# Side-chain changes in a minibinder against a Bacillaceae capsid protein

Target, a Bacillaceae capsid protein or one domain of it: MDFVKVRKDHIKWNIQRNPTDITISRTEKKRVGGGFDEAESNPGPFTVRIYQASTTETKETNGVVGAKQTNDSWSMLADSEADLKSGTNVEDRFEAGGYGHFVITAVRPQIVMNQIVGYQADLERVG

Starting minibinder, 77 residues: QEYIYIYINDKGGAEPLLELLRKKVPVDQSKIIQVFEQLIKIIREFADEGDEVEISEDEFIDIIKNDAEIEKDDENQ

The two are predicted to dock like this:
């Protein structure tokens, strides 16, 4: 039995318990000609599961402890075929119907036997 | 990177993994154990008898933690 395939299917099953279809609005910065150029693309559509984690009471920001973030903690489960990015030179945004507008703040691949079987992403709700 | 081999059948093979979880995640283990039991059930249902699953300790712990976050959402719905 191929356990990589089992986990990929299991993650898809988890998504189907509360599925949401999204399309990413992606802006990337590239240095060209002594300035910055922005490239836009729209990866998707793909089906994800959007959920809330516990509220974080303490957050370290730039090495400073004590800043408290009171925004909702949002997360997303995606299968291995999702195209998600985060970082300083890329911004992934999407609109999710009854949930609102989100920015992806971190992408955490789940890896089994050196293969990506799915993703968990941290989200910030911005509208 | 350390790898573990999982030989799991309908009678056993999961005990070393449970002990690993108790050592690596020492607090609030009831949800972690529940998610672990669910993963073992899935492996037993889809793996042929006698199959081995090779997985790193870090990958195993990550699977359990990720699934536990999702199970909290199911309880809140």
């Amino acid at each position: 039995m191929d356990f990589v395939k089992v986990r990929k299917d299991h993650i898809k099953w988890n998504i189907q318990r509360n599925p949401t279809d999204i399309t990413i609005s992606r802006t990337e910065k590239k240095r060209v000609g002594g300035g910055f150029d922005e490239a836009e693309s729209n990866p998707g559509p793909f089906t994800v599961r959007i959920y809330q984690a516990s509220t974080t009471e303490t957050k370290e920001t730039n090495g400073v402890v004590g800043a408290k973030q009171t925004n909702d903690s949002w997360s997303m489960l995606a299968d291995s075929e999702a195209d998600l990015k985060s970082g300083t030179n890329v911004e992934d945004r999407f609109e999710a119907g009854g949930y609102g507008h989100f920015v992806i703040t971190a992408v955490r691949p789940q890896i089994v036997m050196n293969q990506i079987v799915g993703y968990q992403a941290d989200l910030e709700r911005v509208g | 990177q350390e790898y573990i081999y999982i030989y799991i059948n309908d009678k056993g093979g999961a005990e070393p993994l449970l002990e690993l979880l108790r050592k690596k995640v020492p607090v609030d283990q009831s949800k972690i154990i529940q998610v672990f039991e669910q993963l073992i059930k899935i492996i037993r249902e889809f793996a042929d008898e006698g199959d081995e699953v090779e997985i790193s300790e870090d990958e195993f712990i990550d699977i359990i933690k990720n699934d536990a976050e999702i199970e909290k959402d199911d309880e809140n719905q």

The site combined a helical stretch of the target, bearing Phe3, Val6, Arg7, His10 and Arg17, with strands bearing Arg49, Tyr51, Leu77 and Val112. The binder met it mainly through its second and third helices. Every structure and binding outcome described here was predicted by computation rather than measured. In each round, a script changed binder residues in the best design so far.

## Round 1. Ala47Gly and Ile70Gln

Ala47Gly with Ile70Gln ranked lower than the starting design, and the variant could not be placed reliably. Binder loop residue Ala47 had only grazed target Met1, whereas Ile70, in helix 3, had rested against target Arg49, Tyr51 and Leu77. A polar amide probably suited that largely nonpolar patch less well.

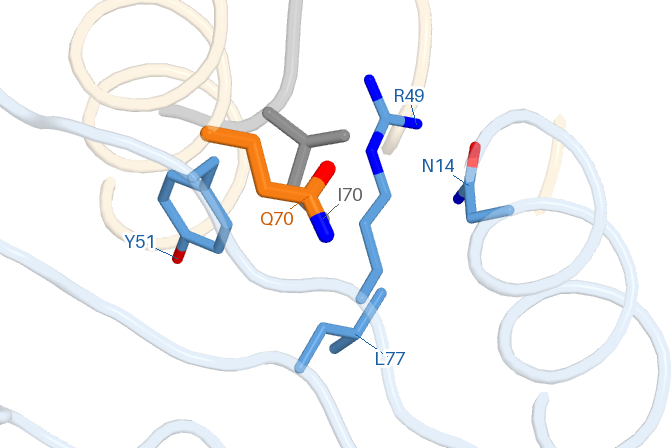
Ile70Gln overlaid on the earlier pose (old side chain gray, new orange), with target Asn14, Arg49, Tyr51 and Leu77 in blue. Dashes in these pictures mark polar contacts in a single prediction; only those that persist from model to model count as bonds in the text.

## Round 2. Ile42Tyr and Ile63Asp

Ile42Tyr and Ile63Asp were predicted to impair binding, leaving no dependable pose. Binder Ile42, in helix 2, had touched target Val6 and His10, while Ile63, in helix 3, had covered target Phe3 and Arg7. Tyrosine may have been too bulky, and burying aspartate beside a phenyl ring is generally costly.

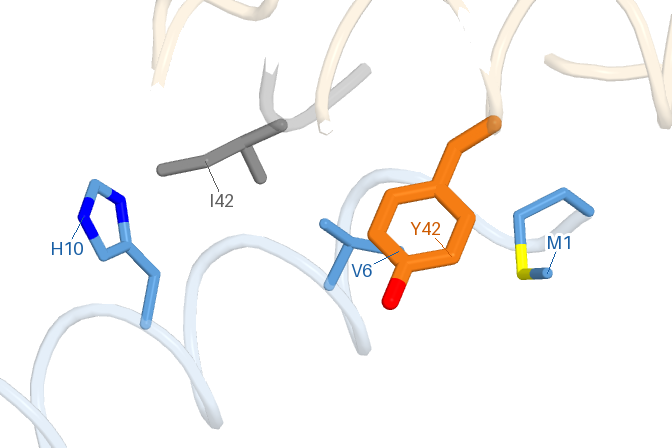
Ile42Tyr overlaid on the earlier pose, with target Met1, Val6 and His10.

## Round 3. Asp67Gln and Glu69Leu

Asp67Gln with Glu69Leu came out behind in the prediction, its placement uncertain. In binder helix 3, Asp67 had formed a salt bridge with target Arg7, while Glu69 had no regular partner. Losing the charge that complemented the arginine seemed the likelier cause.

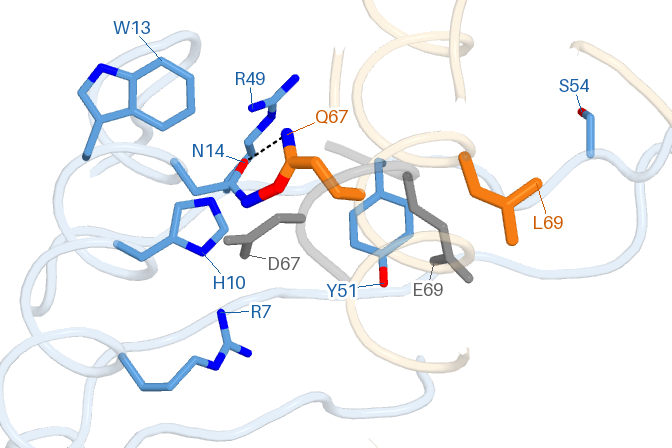
Asp67Gln and Glu69Leu, with target residues including Arg7, His10, Arg49 and Tyr51.

## Round 4. Ile63Leu and Asp67Glu

Ile63Leu and Asp67Glu gave a predicted loss and no trustworthy complex. The binder retained a hydrophobic residue and an acid at the positions that had faced target Phe3 and Arg7, suggesting that branching or reach mattered at one or both.

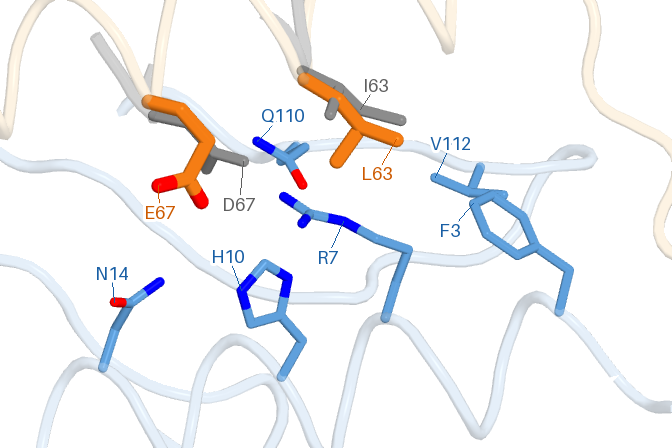
Ile63Leu and Asp67Glu overlaid on the earlier pose, with target residues including Phe3 and Arg7.

## Round 5. Ile42Val, Asp51Pro and Glu69Asn

With Ile42Val, Asp51Pro and Glu69Asn, the design was expected to be a weaker binder, and its pose was unresolved. Valine may have reached target Val6 and His10 less well than isoleucine. Alternatively, proline could have distorted the binder loop that brushed target Met1, or asparagine could have destabilized helix 3.

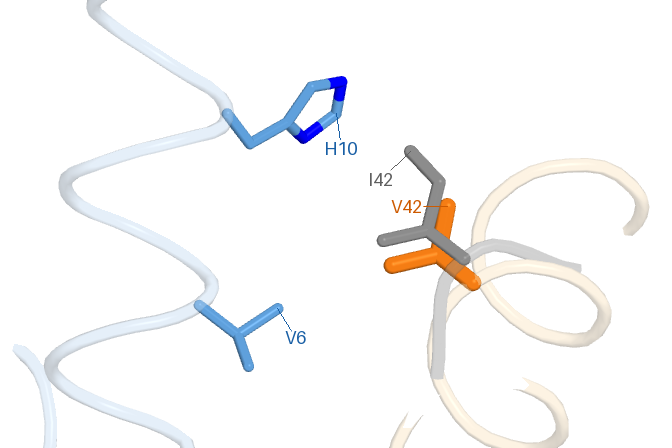
Ile42Val overlaid on the earlier pose, with target Val6 and His10.

## Round 6. Ile42Leu and Glu71Ala

Ile42Leu with Glu71Ala ranked higher than the starting design and became the best design so far. Binder Leu42 kept contact with target His10 but not Val6, and Ala71, in helix 3, gave up a salt bridge to target Arg17. Elsewhere, binder Asn66, Ile70 and Gln77 gained contacts with target Gln120, Asn14 and Asn18, respectively. Both new residues favor helices and may have helped the binder settle, though neither was tested alone.

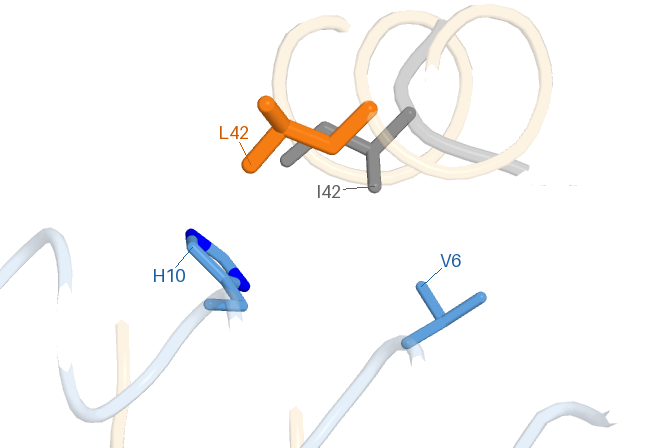
Ile42Leu, with target Val6 and His10.

## Round 7. Glu54Asp and Glu59Gly

Glu54Asp and Glu59Gly brought a large predicted loss, with no reliable placement. Binder Glu59 had leaned on target Val112 and hydrogen-bonded to the Met113 backbone, while binder Glu54 had scarcely reached that methionine. Glycine may have loosened helix 3, and aspartate is generally a poor fit for a strand position such as 54.

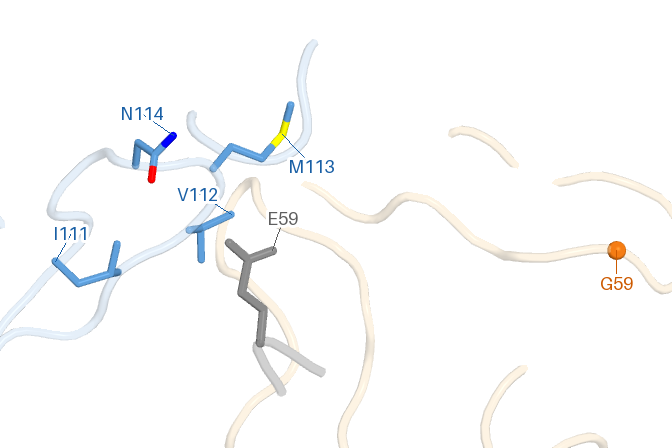
Glu59Gly overlaid on the earlier pose, with target Ile111 through Asn114.

## Round 8. Glu54Gln and Glu59Arg

Glu54Gln with Glu59Arg left the prediction essentially unchanged and was not kept. Binder Arg59 hydrogen-bonded to the backbone of target Ile111 in place of glutamate's contacts, and Gln54 had no lasting partner. Helix 2 gained contacts as helix 3 lost some. Neither glutamate appeared essential.

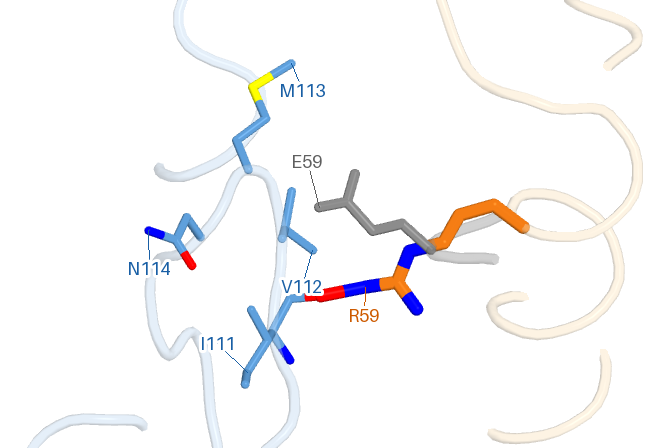
Glu59Arg, with target Ile111 through Asn114.

## Round 9. Phe46Trp, Ala47Gly and Asp73Asn

Phe46Trp, Ala47Gly and Asp73Asn together ranked lower. In binder helix 2, Phe46 had touched target Met1; tryptophan instead met target Lys5 and Val6 and hydrogen-bonded to Asp9. In helix 3, Asn73 stayed against target Tyr51 but traded a salt bridge with Arg49 for a hydrogen bond to the Gln52 backbone. The lost charge, or a looser loop at Gly47, may have outweighed the new contacts.

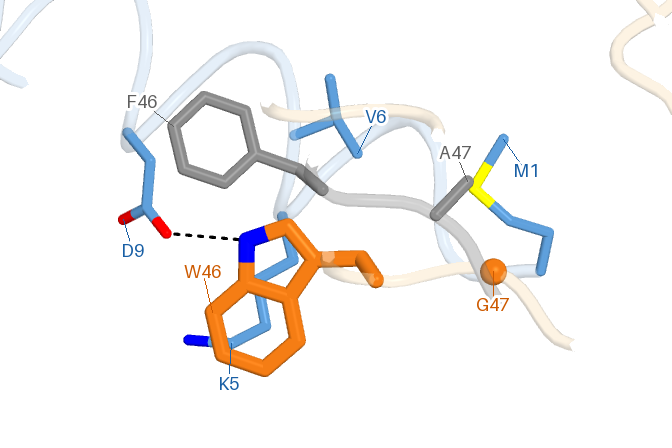
Phe46Trp and Ala47Gly, with target Met1, Lys5, Val6 and Asp9.

## Round 10. Asp51Ser and Asp67Asn

Asp51Ser and Asp67Asn were predicted to impair binding severely, and no clear pose emerged. Binder Asp51 had hydrogen-bonded to the backbone of target Met1. Asparagine nearly matches aspartate in shape but lacks its charge, again implicating the salt bridge from binder Asp67 to target Arg7, although the loop change could have contributed.

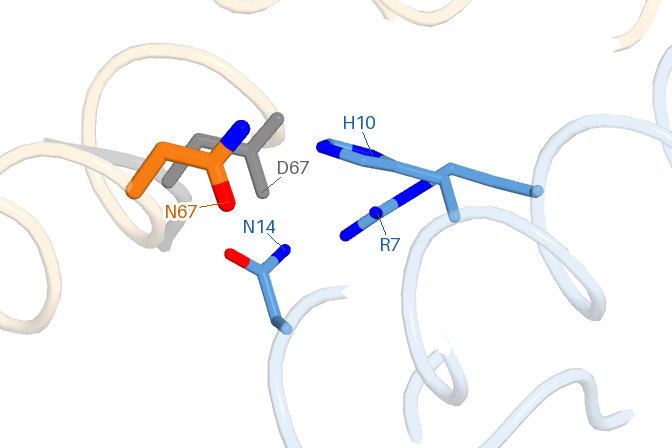
Asp67Asn, with target Arg7, His10 and Asn14.

## Round 11. Phe46Trp, Asp51Gln and Asp67Trp

Phe46Trp, Asp51Gln and Asp67Trp came out far behind in the prediction, with the binding geometry undetermined. The first two altered contacts with target Met1. The third put a bulky, uncharged ring where an acid had paired with target Arg7, plausibly the greater disruption.

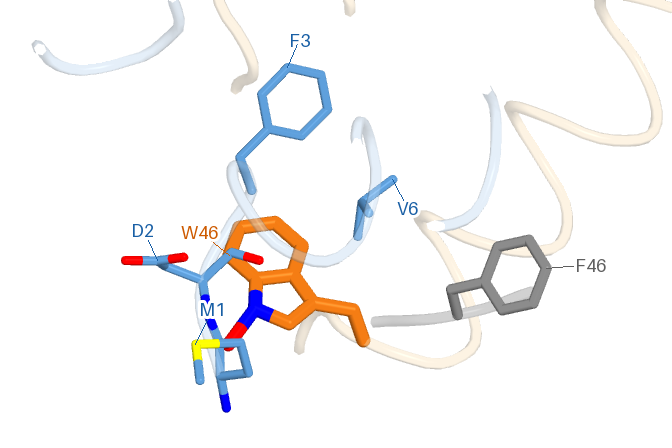
Phe46Trp, with target Met1, Asp2, Phe3 and Val6.

## Round 12. Asn66Glu and Asp74Glu

A predicted loss followed Asn66Glu and Asp74Glu. In binder helix 3, Glu66 still hydrogen-bonded to target Gln120 but no longer touched Gln110, and Glu74 preserved salt bridges to target Arg17 and Arg49. Contacts with target Asn14 and Asn18 disappeared while helix 2 gained others. These mixed shifts did not clearly explain the result.

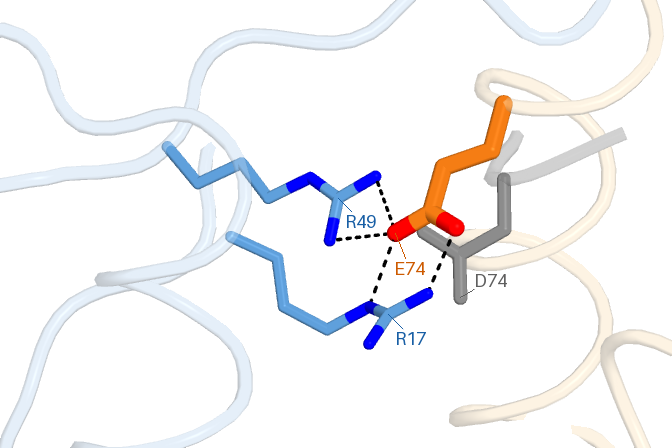
Asp74Glu, with target Arg17 and Arg49.

## Round 13. Asp48Tyr and Ile63Glu

Asp48Tyr with Ile63Glu was expected to make a much weaker binder, and no credible placement was found. Binder loop residue Asp48 had lacked a consistent partner, so suspicion fell on position 63. As in round 2, an acid replaced the hydrophobic side chain covering target Phe3 and Arg7.

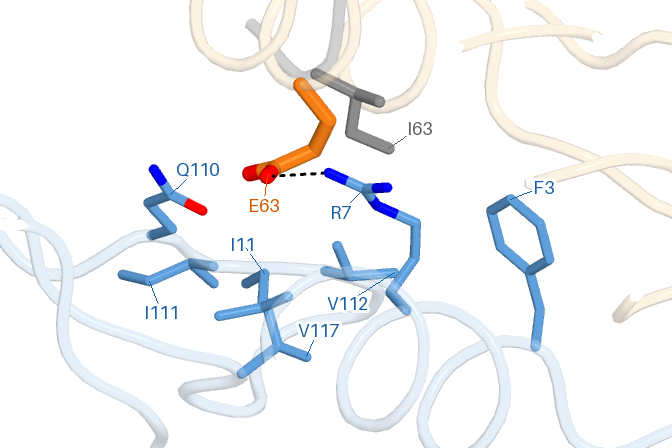
Ile63Glu, with target residues including Phe3, Arg7 and Val112.

## Round 14. Phe46Glu, Asn66Leu and Asp73Ser

Phe46Glu, Asn66Leu and Asp73Ser ranked about level with the best design so far and were not carried forward. Binder Glu46 added a salt bridge to target Lys5, while Leu66 touched target Gln120 without the former hydrogen bond. Salt bridges from binder positions 73 and 74 to target Arg49 and Arg17, respectively, were lost. Gains and losses may have cancelled.

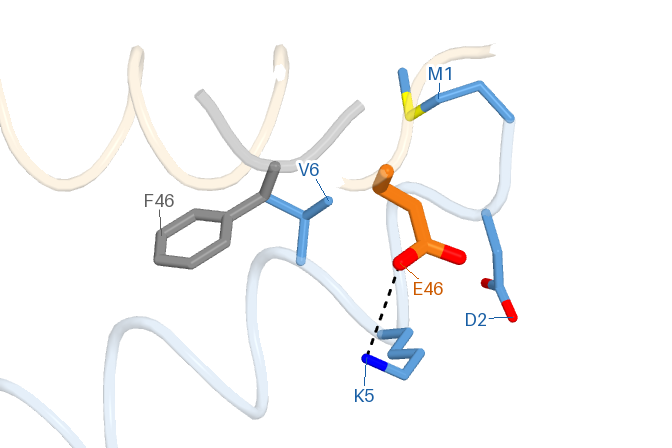
Phe46Glu, with target Met1, Asp2, Lys5 and Val6.

## Round 15. Glu59Leu and Ala71Ile

Glu59Leu and Ala71Ile produced a large predicted gain, and both were kept. Binder Ile71 lay against target Arg17, where alanine had made no lasting contact, whereas Leu59 lost glutamate's contacts with target Val112 and Met113. In helix 2, binder Gln34 hydrogen-bonded to target Arg17, and binder Val35 engaged target His10 and Trp13. Nonpolar packing along the arginine side chain may have helped, but the two changes were not separated.

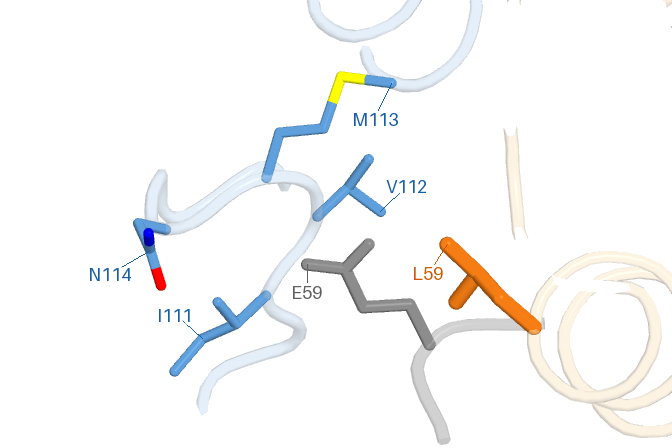
Glu59Leu, with target Ile111 through Asn114.

## Round 16. Ile8Pro, Gln38Lys and Asn66Phe

Ile8Pro, Gln38Lys and Asn66Phe were predicted to improve binding and were retained. Binder Phe66 replaced a hydrogen bond to target Gln120 with packing against both Gln120 and Leu77, and binder Leu59 now reached target Val112. Lys38, in helix 2, lay against target His10 and Trp13 as glutamine had, while binder loop position 8 remained unengaged. The ring's wider nonpolar coverage offered the likeliest explanation, though it was not isolated.

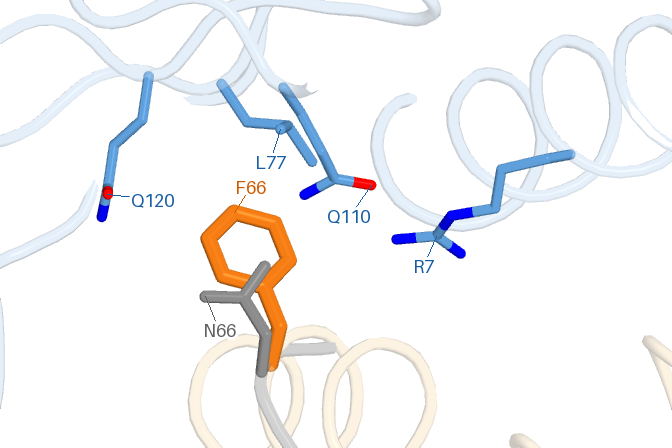
Asn66Phe, with target Arg7, Leu77, Gln110 and Gln120.

## The final design and what the target favored

The best design overall came from round 16 and ranked far higher than the start. It carried Ile8Pro, Gln38Lys, Ile42Leu, Glu59Leu, Asn66Phe and Glu71Ile, the last by way of alanine.

Final sequence: QEYIYIYPNDKGGAEPLLELLRKKVPVDQSKIIQVFEKLIKLIREFADEGDEVEISEDLFIDIIKFDAEIIKDDENQ

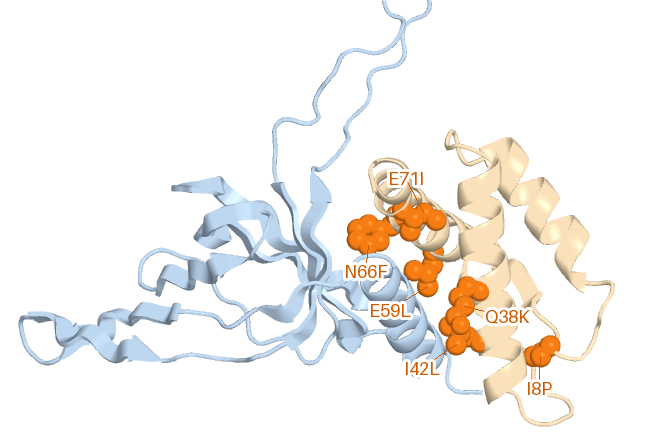
The final complex, with the target pale blue, the binder pale orange and side chains differing from the start as orange spheres.

The predictions favored a binder whose third helix combined hydrophobic packing with well-placed acids, although every preference was inferred from grouped changes. Binder Ile63 covered target Phe3, Phe66 and Ile70 shared the patch around target Leu77, and Ile71 lay against target Arg17. Binder Asp67 paired with target Arg7, Asp73 with target Arg49, and Asp74 with target Arg17 and Arg49. From helix 2, Val35, Lys38, Leu42 and Phe46 supplied packing along the target helix from Lys5 to Trp13.

Binder position 59 accepted helix-friendly residues of either charge or none, with leucine in the best design, and position 46 tolerated glutamate in one combination. The predictions disfavored designs with an acid at binder position 63, any tested replacement for Asp67, glutamine at 70, glycine at 59, or tyrosine or valine at 42.